# Mutating a helical minibinder against Prochlorococcus shikimate kinase

The starting design is a 68-residue, three-helix minibinder, modelled against a patch of helices and strands on shikimate kinase from Prochlorococcus. Every structure and effect described here is a prediction, and none comes from measurement.

Target sequence: MEKSIIDKTNKIIKGRSIFLIGMMASGKSQTGPVLAKFLRYKYIDLDKLIEKIVKKTIIEMFHEDGEEKFRELETNCLKETIKIPSLVISTGGGVIAKPENWGILRQGIIIWIDTKQEIALERLQNDIDNRPLLQGKDLKELYSRIFQSRKNLYSQADLRVEVDNENVEEVAKKIIYQIHNKIIN

Starting binder sequence: SNYEAEIIISFIYKNGMSREEKLDVLEDLLEELEEALEEAEDDDDEEEIEDIEEQISLVRDAISRLRQ

In silico complex, binder last:
């Protein structure tokens, strides 16, 4: 990607952080670091940050403390991220469910990584142990139900980036082009 | 550049964690940063080395203050 397009994009975003939202296994955590590198931003994975702080996996938190406690931690950790400019932040799939979080997310640029269901399901089959909402259940049916409950919230993002066969680098470039083109237009 | 350590330190002081809980988080973070430093040194990535060293310094200062 040309340095001039990156420089123009950075002038458009003016140091605002970028929040990646989307379903589980949409590729937020793989795309985020690459996007940050292109923009000369730093990268934060909100779920990993929470796990480091509480010294538990998200699955352990759901089983031991419950989802409501996790959502409280998620909001509090999200609040700390906005104190620092120029971050790419990947979020958990459910971050959009709590209305308070939108007041935080809108302080940055919100990008929905909208990955095709079949691609996300293939990834989830390989990583089911790390997804508390999917434990012991029909993966396809559960994914579809969660997506239907969340899609209207994801659609409130500033940009929707559809992902089909693109690799991580191509997705990151697509995000940068969409920021550059849609904000200028 | 050292935003992860700064965020973690800010969070643990504002969210009602005990002294022992804070130390446990910070000591685990320090170990992770020291492993990351070794990898950055093996890769000869000078910018990453500097970023990690700044984070290590912040974490060590926080640990020291909790232990006095």
């Amino acid at each position: 990607m040309e340095k001039s397009i990156i420089d123009k994009t950075n002038k458009i975003i003016k140091g605002r952080s970028i929040f990646l939202i989307g379903m589980m296994a949409s590729g937020k955590s793989q795309t985020g670091p690459v996007l940050a590198k292109f923009l000369r931003y730093k990268y934060i994975d909100l779920d990993k940050l929470i796990e480091k702080i509480v010294k538990k996996t998200i699955i352990e938190m759901f089983h031991e403390d419950g989802e409501e406690k996790f959502r409280e931690l998620e909001t509090n950790c999200l609040k700390e991220t906005i104190k620092i400019p120029s971050l790419v932040i990947s979020t958990g799939g459910g971050v959009i469910a709590k209305p308070e979080n939108w007041g935080i997310l809108r302080q940055g640029i919100i990008i929905w990584i909208d990955t095709k269901q079949e691609i996300a399901l293939e990834r989830l089959q390989n990583d089911i142990d790390n997804r508390p909402l999917l434990q012991g259940k029909d993966l396809k049916e559960l994914y579809s139900r969660i997506f239907q409950s969340r899609k209207n919230l994801y659609s409130q993002a500033d940009l929707r980036v559809e992902v089909d066969n693109e690799n991580v680098e191509e997705v990151a470039k697509k995000i940068i082009y969409q920021i550059h083109n849609k904000i200028i237009n | 550049s050292n935003y992860e350590a700064e965020i973690i330190i800010s969070f643990i002081y504002k969210n009602g964690m005990s002294r022992e809980e804070k130390l446990d988080v910070l000591e685990d973070l320090l170990e992770e940063l020291e492993e990351a430093l070794e990898e950055a040194e093996d890769d000869d990535d000078e910018e990453e080395i500097e970023d990690i060293e700044e984070q290590i310094s912040l974490v060590r200062d926080a640990i020291s203050r909790l232990r006095q």

Helix 1 supplies most of the interface. Binder Tyr3, Ile7, Ile8 and Phe11 cover a largely hydrophobic surface that includes target Ile44, Leu49, Ile53, Ile84 and Leu87. Binder Ser10 and Asn15 hydrogen-bond to target Glu80 and Asn76, respectively. Around them, acidic residues from all three binder helices pair with target Lys42, Lys52 and Lys55.

Mutations are always in the binder. Each mutant is built from and compared with the baseline, the best design so far.

## Asp28→Met and Glu32→Gln

On helix 2, Asp28 forms a salt bridge with target Lys55, and Glu32 with target Lys52. Replacing both with neutral residues is predicted to be damaging.

Met28 rests against target Lys55, while Gln32 only grazes target Lys52. Binder Asp24 also loses its salt bridge, although binder Ser1 gains contact with target Lys42. Weaker charge pairing along helix 2 is the likely cost, and the baseline stays.

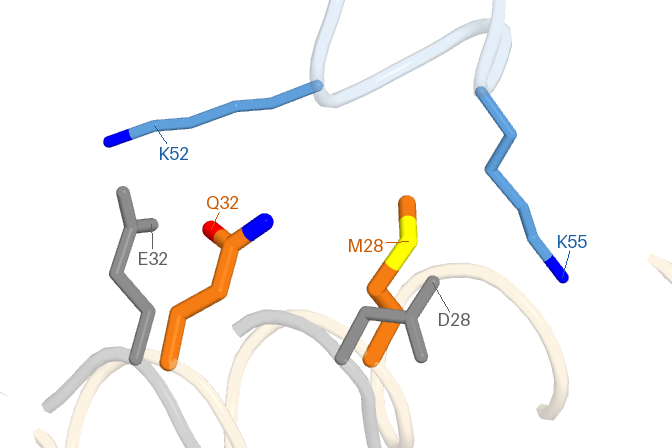
Asp28→Met and Glu32→Gln beside target Lys52 and Lys55, with old side chains gray, new ones orange and target residues blue. In every panel, a dashed line is a polar contact in that particular model; the text counts only contacts that most of the models share.

## Tyr3→Gly, Ile7→Ser and Asp51→Gly

Tyr3 lies against target Lys42, Ile84 and Leu87, and Ile7 against target Ile44, Leu49, Thr81 and Ile84. From helix 3, Asp51 pairs with target Lys42. This mutant is predicted to be severely damaging.

The binder can no longer be placed reliably. Lost hydrophobic bulk, a lost charge and glycines that loosen helices could all contribute.

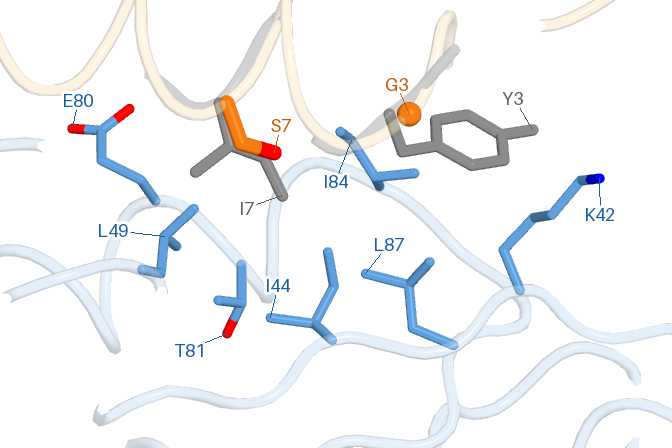
Tyr3→Gly and Ile7→Ser, superimposed on the baseline pose, near target Lys42, Ile44, Leu49, Ile84 and Leu87.

## Ile8→Thr and Glu32→Leu

Ile8 on helix 1 touches target Leu49 and Ile53, while Glu32 pairs with target Lys52. The prediction for the two mutations is damaging.

Thr8 reaches target Ile53 but not Leu49, and Leu32 has no persistent partner. A new backbone hydrogen bond between binder Asp24 and target Lys55 does not compensate. The smaller, more polar threonine probably covers the hydrophobic surface less well, though its effect is not isolated.

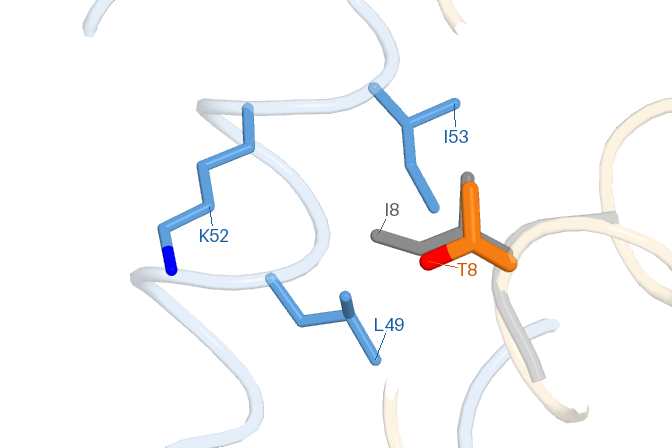
Ile8→Thr with target Leu49, Lys52 and Ile53.

## Ile7→Thr and Ile8→Met

Between them, these neighboring isoleucines contact target Ile44, Leu49, Ile53, Thr81 and Ile84. Changing both is predicted to be damaging.

Met8 keeps target Leu49 and Ile53. Thr7 meets target Ile44, Leu49 and Glu80 but gives up Thr81 and Ile84. Thinner hydrophobic packing at position 7 is a plausible cause, and methionine's flexibility may add to it.

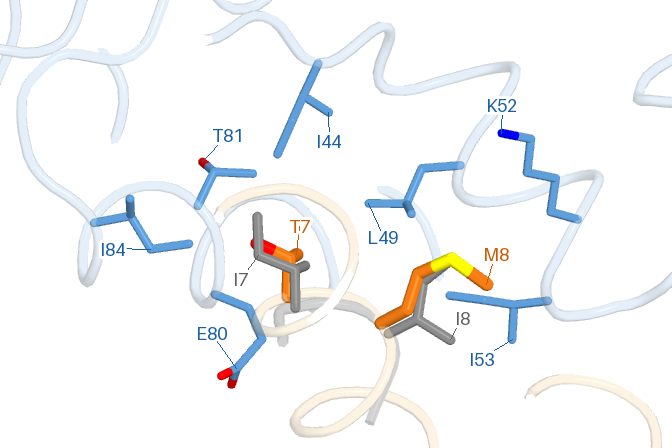
Ile7→Thr and Ile8→Met among target Ile44, Leu49, Ile53, Glu80, Thr81 and Ile84.

## Glu4→Ser and Asp28→Phe

Glu4 on helix 1 lies against target Leu49 and pairs with target Lys52, while Asp28 pairs with target Lys55. The combination is computed to be damaging.

Ser4 only brushes target Ile44 and Leu49, and Phe28 leans on target Lys55. Binder Asp24 and Val25 lose their packing against the target. Serine seems to lack both the reach and the charge of glutamate, and phenylalanine cannot replace a salt bridge.

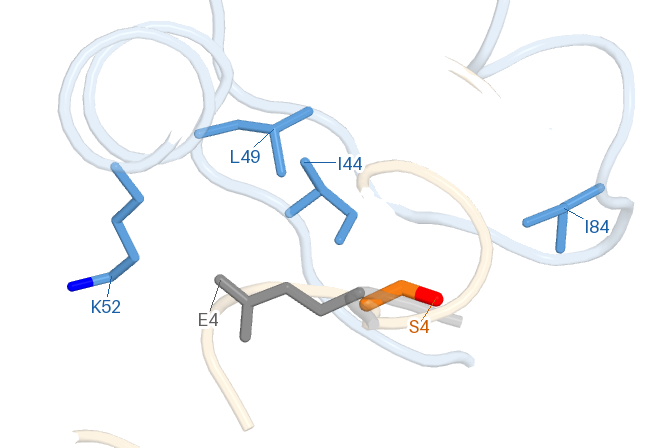
Glu4→Ser near target Ile44, Leu49, Lys52 and Ile84.

## Tyr3→His and Glu32→Asp

The Tyr3 ring contacts target Lys42, Ile84 and Leu87, and Glu32 reaches target Lys52. The smaller replacements are predicted to be tolerated, with essentially no change, and are not carried forward.

His3 keeps the same partners, suggesting that another ring can serve here. Asp32 makes no lasting target contact, and binder Val25 leaves target Ile53. Unless histidine offsets a loss, the salt bridge at position 32 appears dispensable when the negative charge remains.

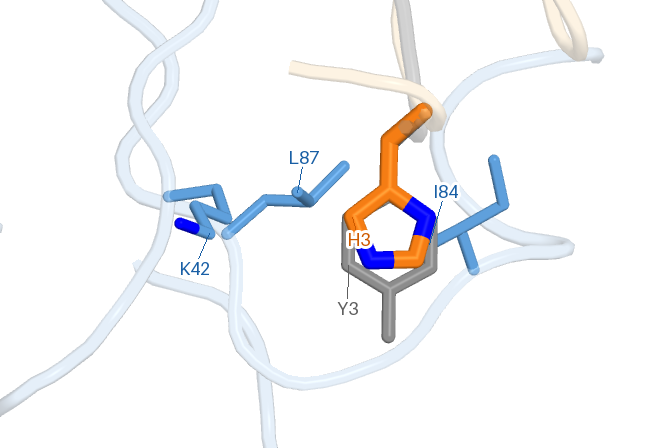
Tyr3→His with target Lys42, Ile84 and Leu87.

## Ile8→Thr and Glu32→Lys

Ile8, against target Leu49 and Ile53, again becomes threonine, now with a charge reversal opposite target Lys52. This pairing is predicted to be damaging.

Thr8 again retains only target Ile53, and Lys32 finds no stable partner. Binder Ser10 and Asn15 gain packing, while binder Asp24 and Val25 lose it. Both Thr8 mutants point toward a need for hydrophobic bulk, but both also remove the acid at position 32.

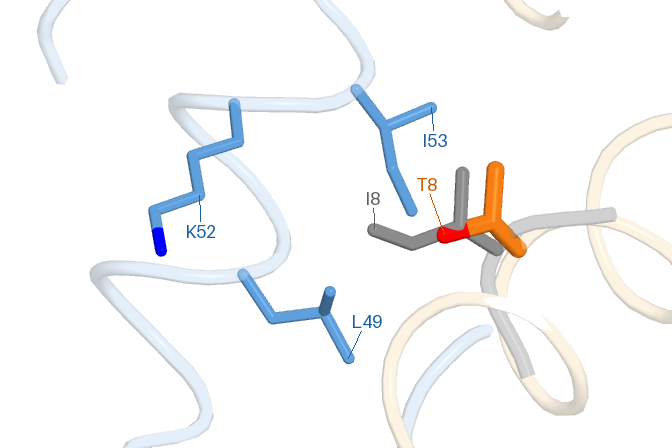
Ile8→Thr facing target Leu49, Lys52 and Ile53.

## Lys14→Arg and Val25→Trp

Lys14 on helix 1 sits near the like-charged target Lys83, and Val25 on helix 2 touches target Ile53. The predicted effect of enlarging both is severely damaging.

No dependable pose emerges, so contacts cannot explain the result. Arginine preserves the existing charge, which makes crowding by tryptophan the likelier, though unproven, cause.

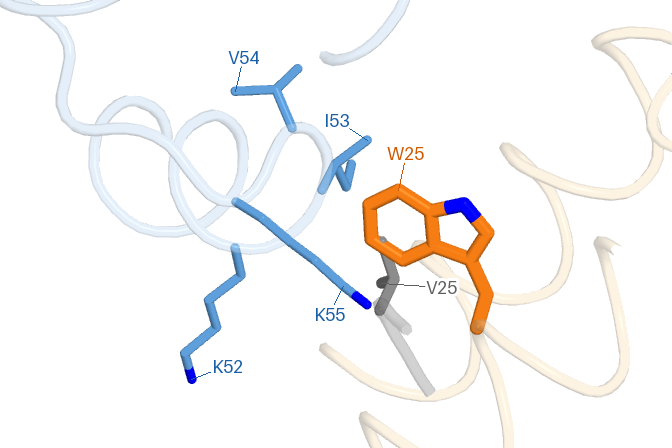
Val25→Trp beside target Lys52, Ile53, Val54 and Lys55.

## Ile12→Met and Ala36→Met

Ile12 on helix 1 just grazes target Ile53, and Ala36 on helix 2 has no consistent target contact. The two methionines are predicted to be advantageous, and this mutant becomes the baseline.

Neither engages the target steadily, so the contacts leave the gain unexplained. Methionine suits a helix better than the β-branched isoleucine, which may help the binder's own fold.

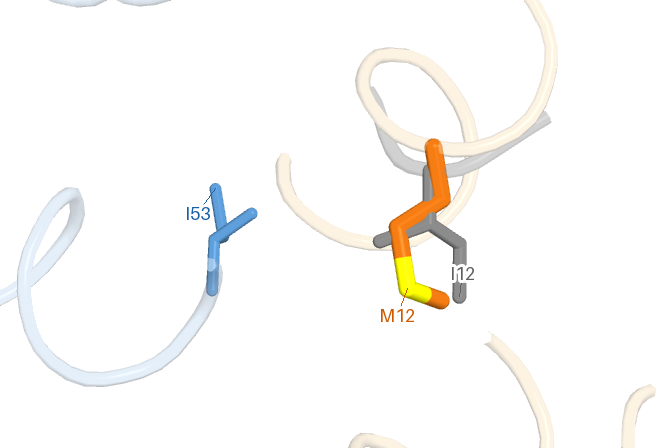
Ile12→Met near target Ile53.

## Glu6→Ala, Leu29→Phe and Ala62→Thr

Glu6 on helix 1 skims target Ile84. Leu29 on helix 2 and Ala62 on helix 3 have no regular target partners. Together the mutations are predicted to be advantageous, and all three join the baseline.

Phe29 now rests against target Lys52, Ala6 still skims target Ile84, and Thr62 stays out of contact. The ring may add useful packing along the lysine's hydrocarbon chain, but the credit cannot be divided.

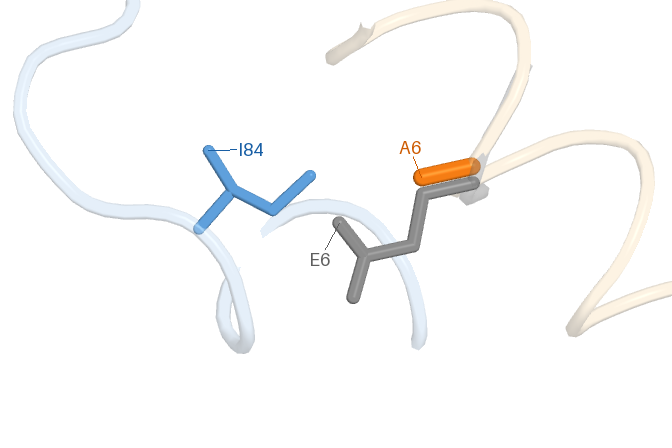
Glu6→Ala near target Ile84.

## Ile7→Leu and Phe11→Asn

In this baseline, Ile7 contacts target Ile44, Thr81 and Ile84. One turn along, Phe11 sits among target Ile53, Asn76, Cys77 and Glu80. The mutant is predicted to be severely damaging and is dropped.

The binder adopts a different pose, with Leu7 on target Leu124 and Asn11 on target Met24. Exchanging a large ring for a small amide while reshaping position 7 probably undoes the original hydrophobic fit.

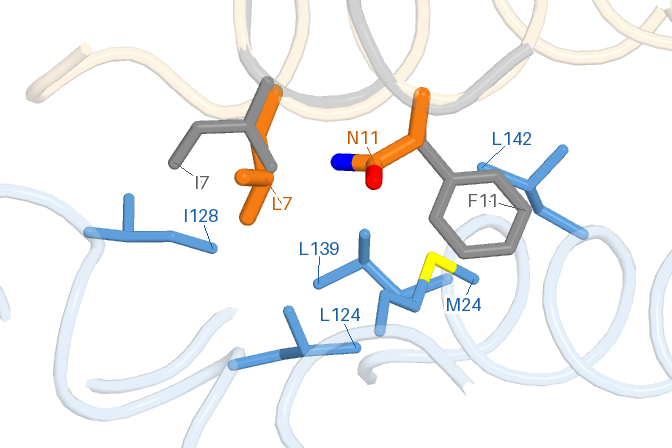
Ile7→Leu and Phe11→Asn, with the baseline binder superimposed on the mutant's pose, near target Met24, Leu124, Ile128, Leu139 and Leu142.

## Phe29→Tyr and Val59→Thr

Phe29 lies against target Lys52, while Val59 on helix 3 has no steady partner on the target. These more polar replacements are predicted to be advantageous, giving a new baseline.

Tyr29 only brushes target Lys52, and Thr59 remains off the interface. The contacts do not account for the gain, but they suggest that close packing at position 29 is unnecessary.

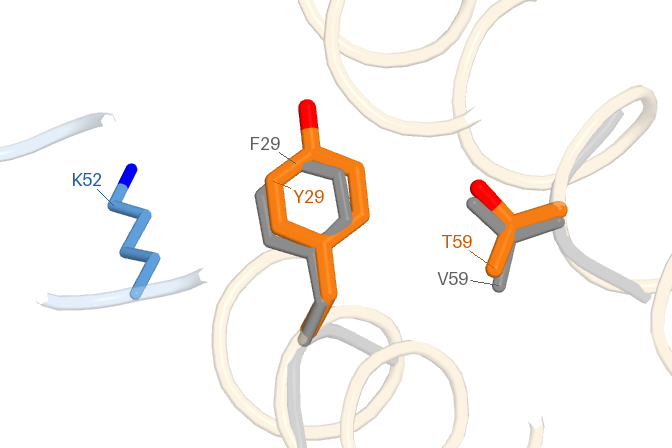
Phe29→Tyr and Val59→Thr, shown with target Lys52.

## Asp24→Thr, Asp28→Phe and Asp51→Val

Asp24 and Asp28 on helix 2 both pair with target Lys55, and Asp51 with target Lys42. Removing all three acids is predicted to be severely damaging.

The pose shifts. Thr24 and Phe28 still touch target Lys55, but Val51 scarcely reaches target Lys42, which also loses its salt bridge to binder Glu47. Neutral contact appears to be a poor substitute for charge pairing at these lysines.

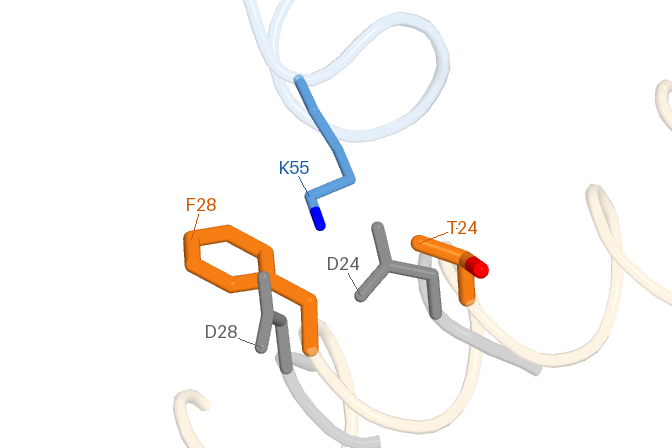
Asp24→Thr and Asp28→Phe around target Lys55.

## Phe11→Ile, Asp45→Gln and Asp51→Leu

Phe11 contacts target Ile53, Asn76, Cys77 and Glu80. Asp45, in a loop, has no stable target partner, and Asp51 pairs with target Lys42. The set is computed to be damaging.

Ile11 keeps the ring's partners, and Leu51 touches target Lys42 without a salt bridge. Binder Ile7 gains target Leu49, but it and binder Glu4 lose target Ile44. Binder Asn15 also loses its hydrogen bond to target Asn76. Altered seating of helix 1 and reduced negative charge are both plausible costs.

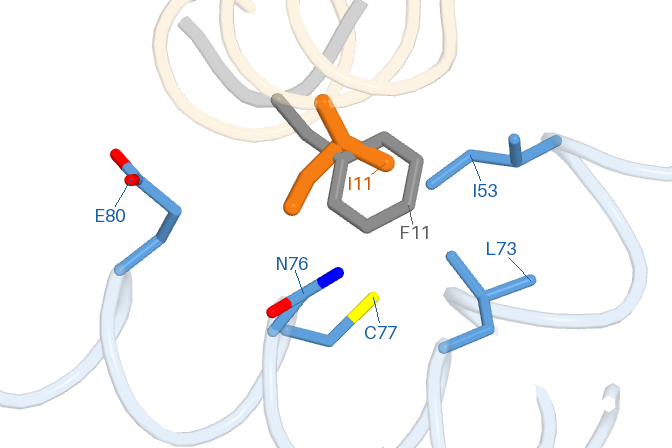
Phe11→Ile among target Ile53, Leu73, Asn76, Cys77 and Glu80.

## Asp24→Trp and Glu32→Trp

Asp24 lies against target Lys55 and pairs with its charge, while Glu32 pairs with target Lys52. Tryptophan at both sites is predicted to be severely damaging.

Each ring contacts the same lysine as the acid it replaces, but the salt bridges are gone. Bulky aromatics probably cannot repay the lost charge along this edge.

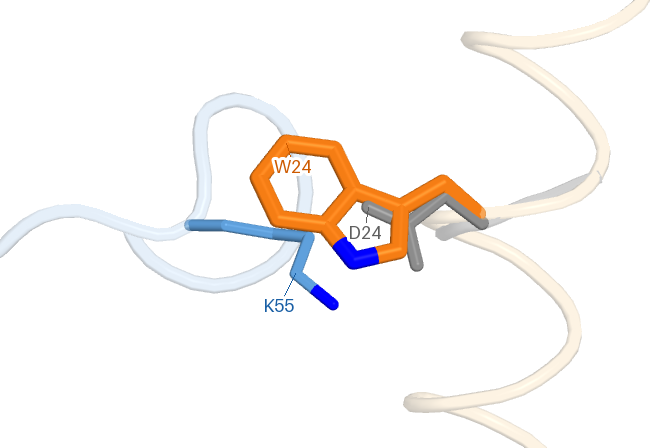
Asp24→Trp beside target Lys55.

## Tyr3→Trp, Met36→Lys and Ile52→Ala

Tyr3 now contacts target Lys42, Ile44, Ile84 and Leu87. Neither Met36 on helix 2 nor Ile52 on helix 3 engages the target steadily. The mutant is predicted to be advantageous and becomes the baseline.

Trp3 keeps those contacts and adds a hydrogen bond to the backbone of target Tyr43. Lys36 approaches the like-charged target Lys52, and binder Ala52 stays off the interface. The indole, with its broad face and NH donor, is a plausible source of the gain, although no mutant tests it alone.

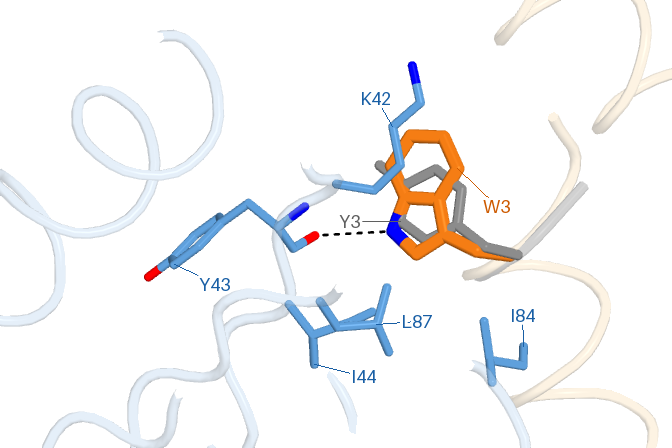
Tyr3→Trp with target Lys42, Tyr43, Ile44, Ile84 and Leu87.

## The resulting design

Best binder sequence overall: SNWEAAIIISFMYKNGMSREEKLDVLEDYLEELEEKLEEAEDDDDEEEIEDAEEQISLTRDTISRLRQ

Relative to the start, it carries Tyr3→Trp, Glu6→Ala, Ile12→Met, Leu29→Tyr, Ala36→Lys, Ile52→Ala, Val59→Thr and Ala62→Thr. Together these are predicted to be strongly advantageous, and the interface is modelled with confidence. Binder Met17 also lies against target Ile53, and binder Asp45 pairs with target Lys37.

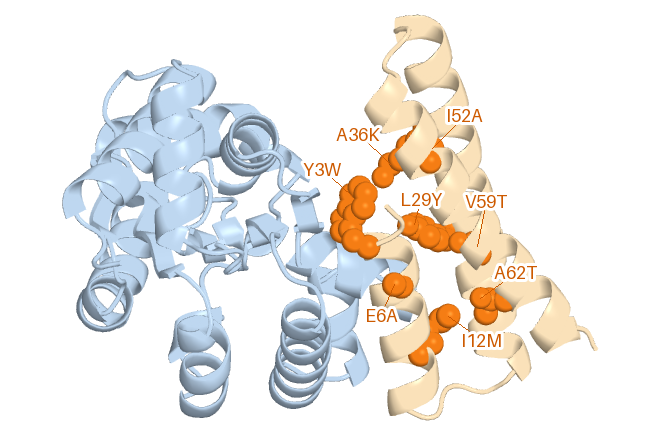
The final complex, with the target pale blue, the binder pale orange and side chains that differ from the start as orange spheres.

## What this target wants from a binder

The predictions favor a hydrophobic face on helix 1: an aromatic ring at position 3, with tryptophan in the best design, isoleucines at 7 and 8, and phenylalanine at 11. Binder Ser10 and Asn15 add hydrogen bonds alongside, and a compact valine at 25 fits against target Ile53.

They also favor acids around that face. Binder Asp24 and Asp28 meet target Lys55, binder Glu47 and Asp51 meet target Lys42, and binder Glu4 and Glu32 meet target Lys52, although aspartate appears acceptable at 32. Positions with little target contact are worth varying, since gains arise there too.

Because the mutations come in groups, each positional preference is an inference. The predictions argue against small or polar residues at 7, 8 and 11, glycine at 3, a bulky ring at 25, and trading the lysine-facing acids for neutral or positive side chains, even when the replacements still touch the target.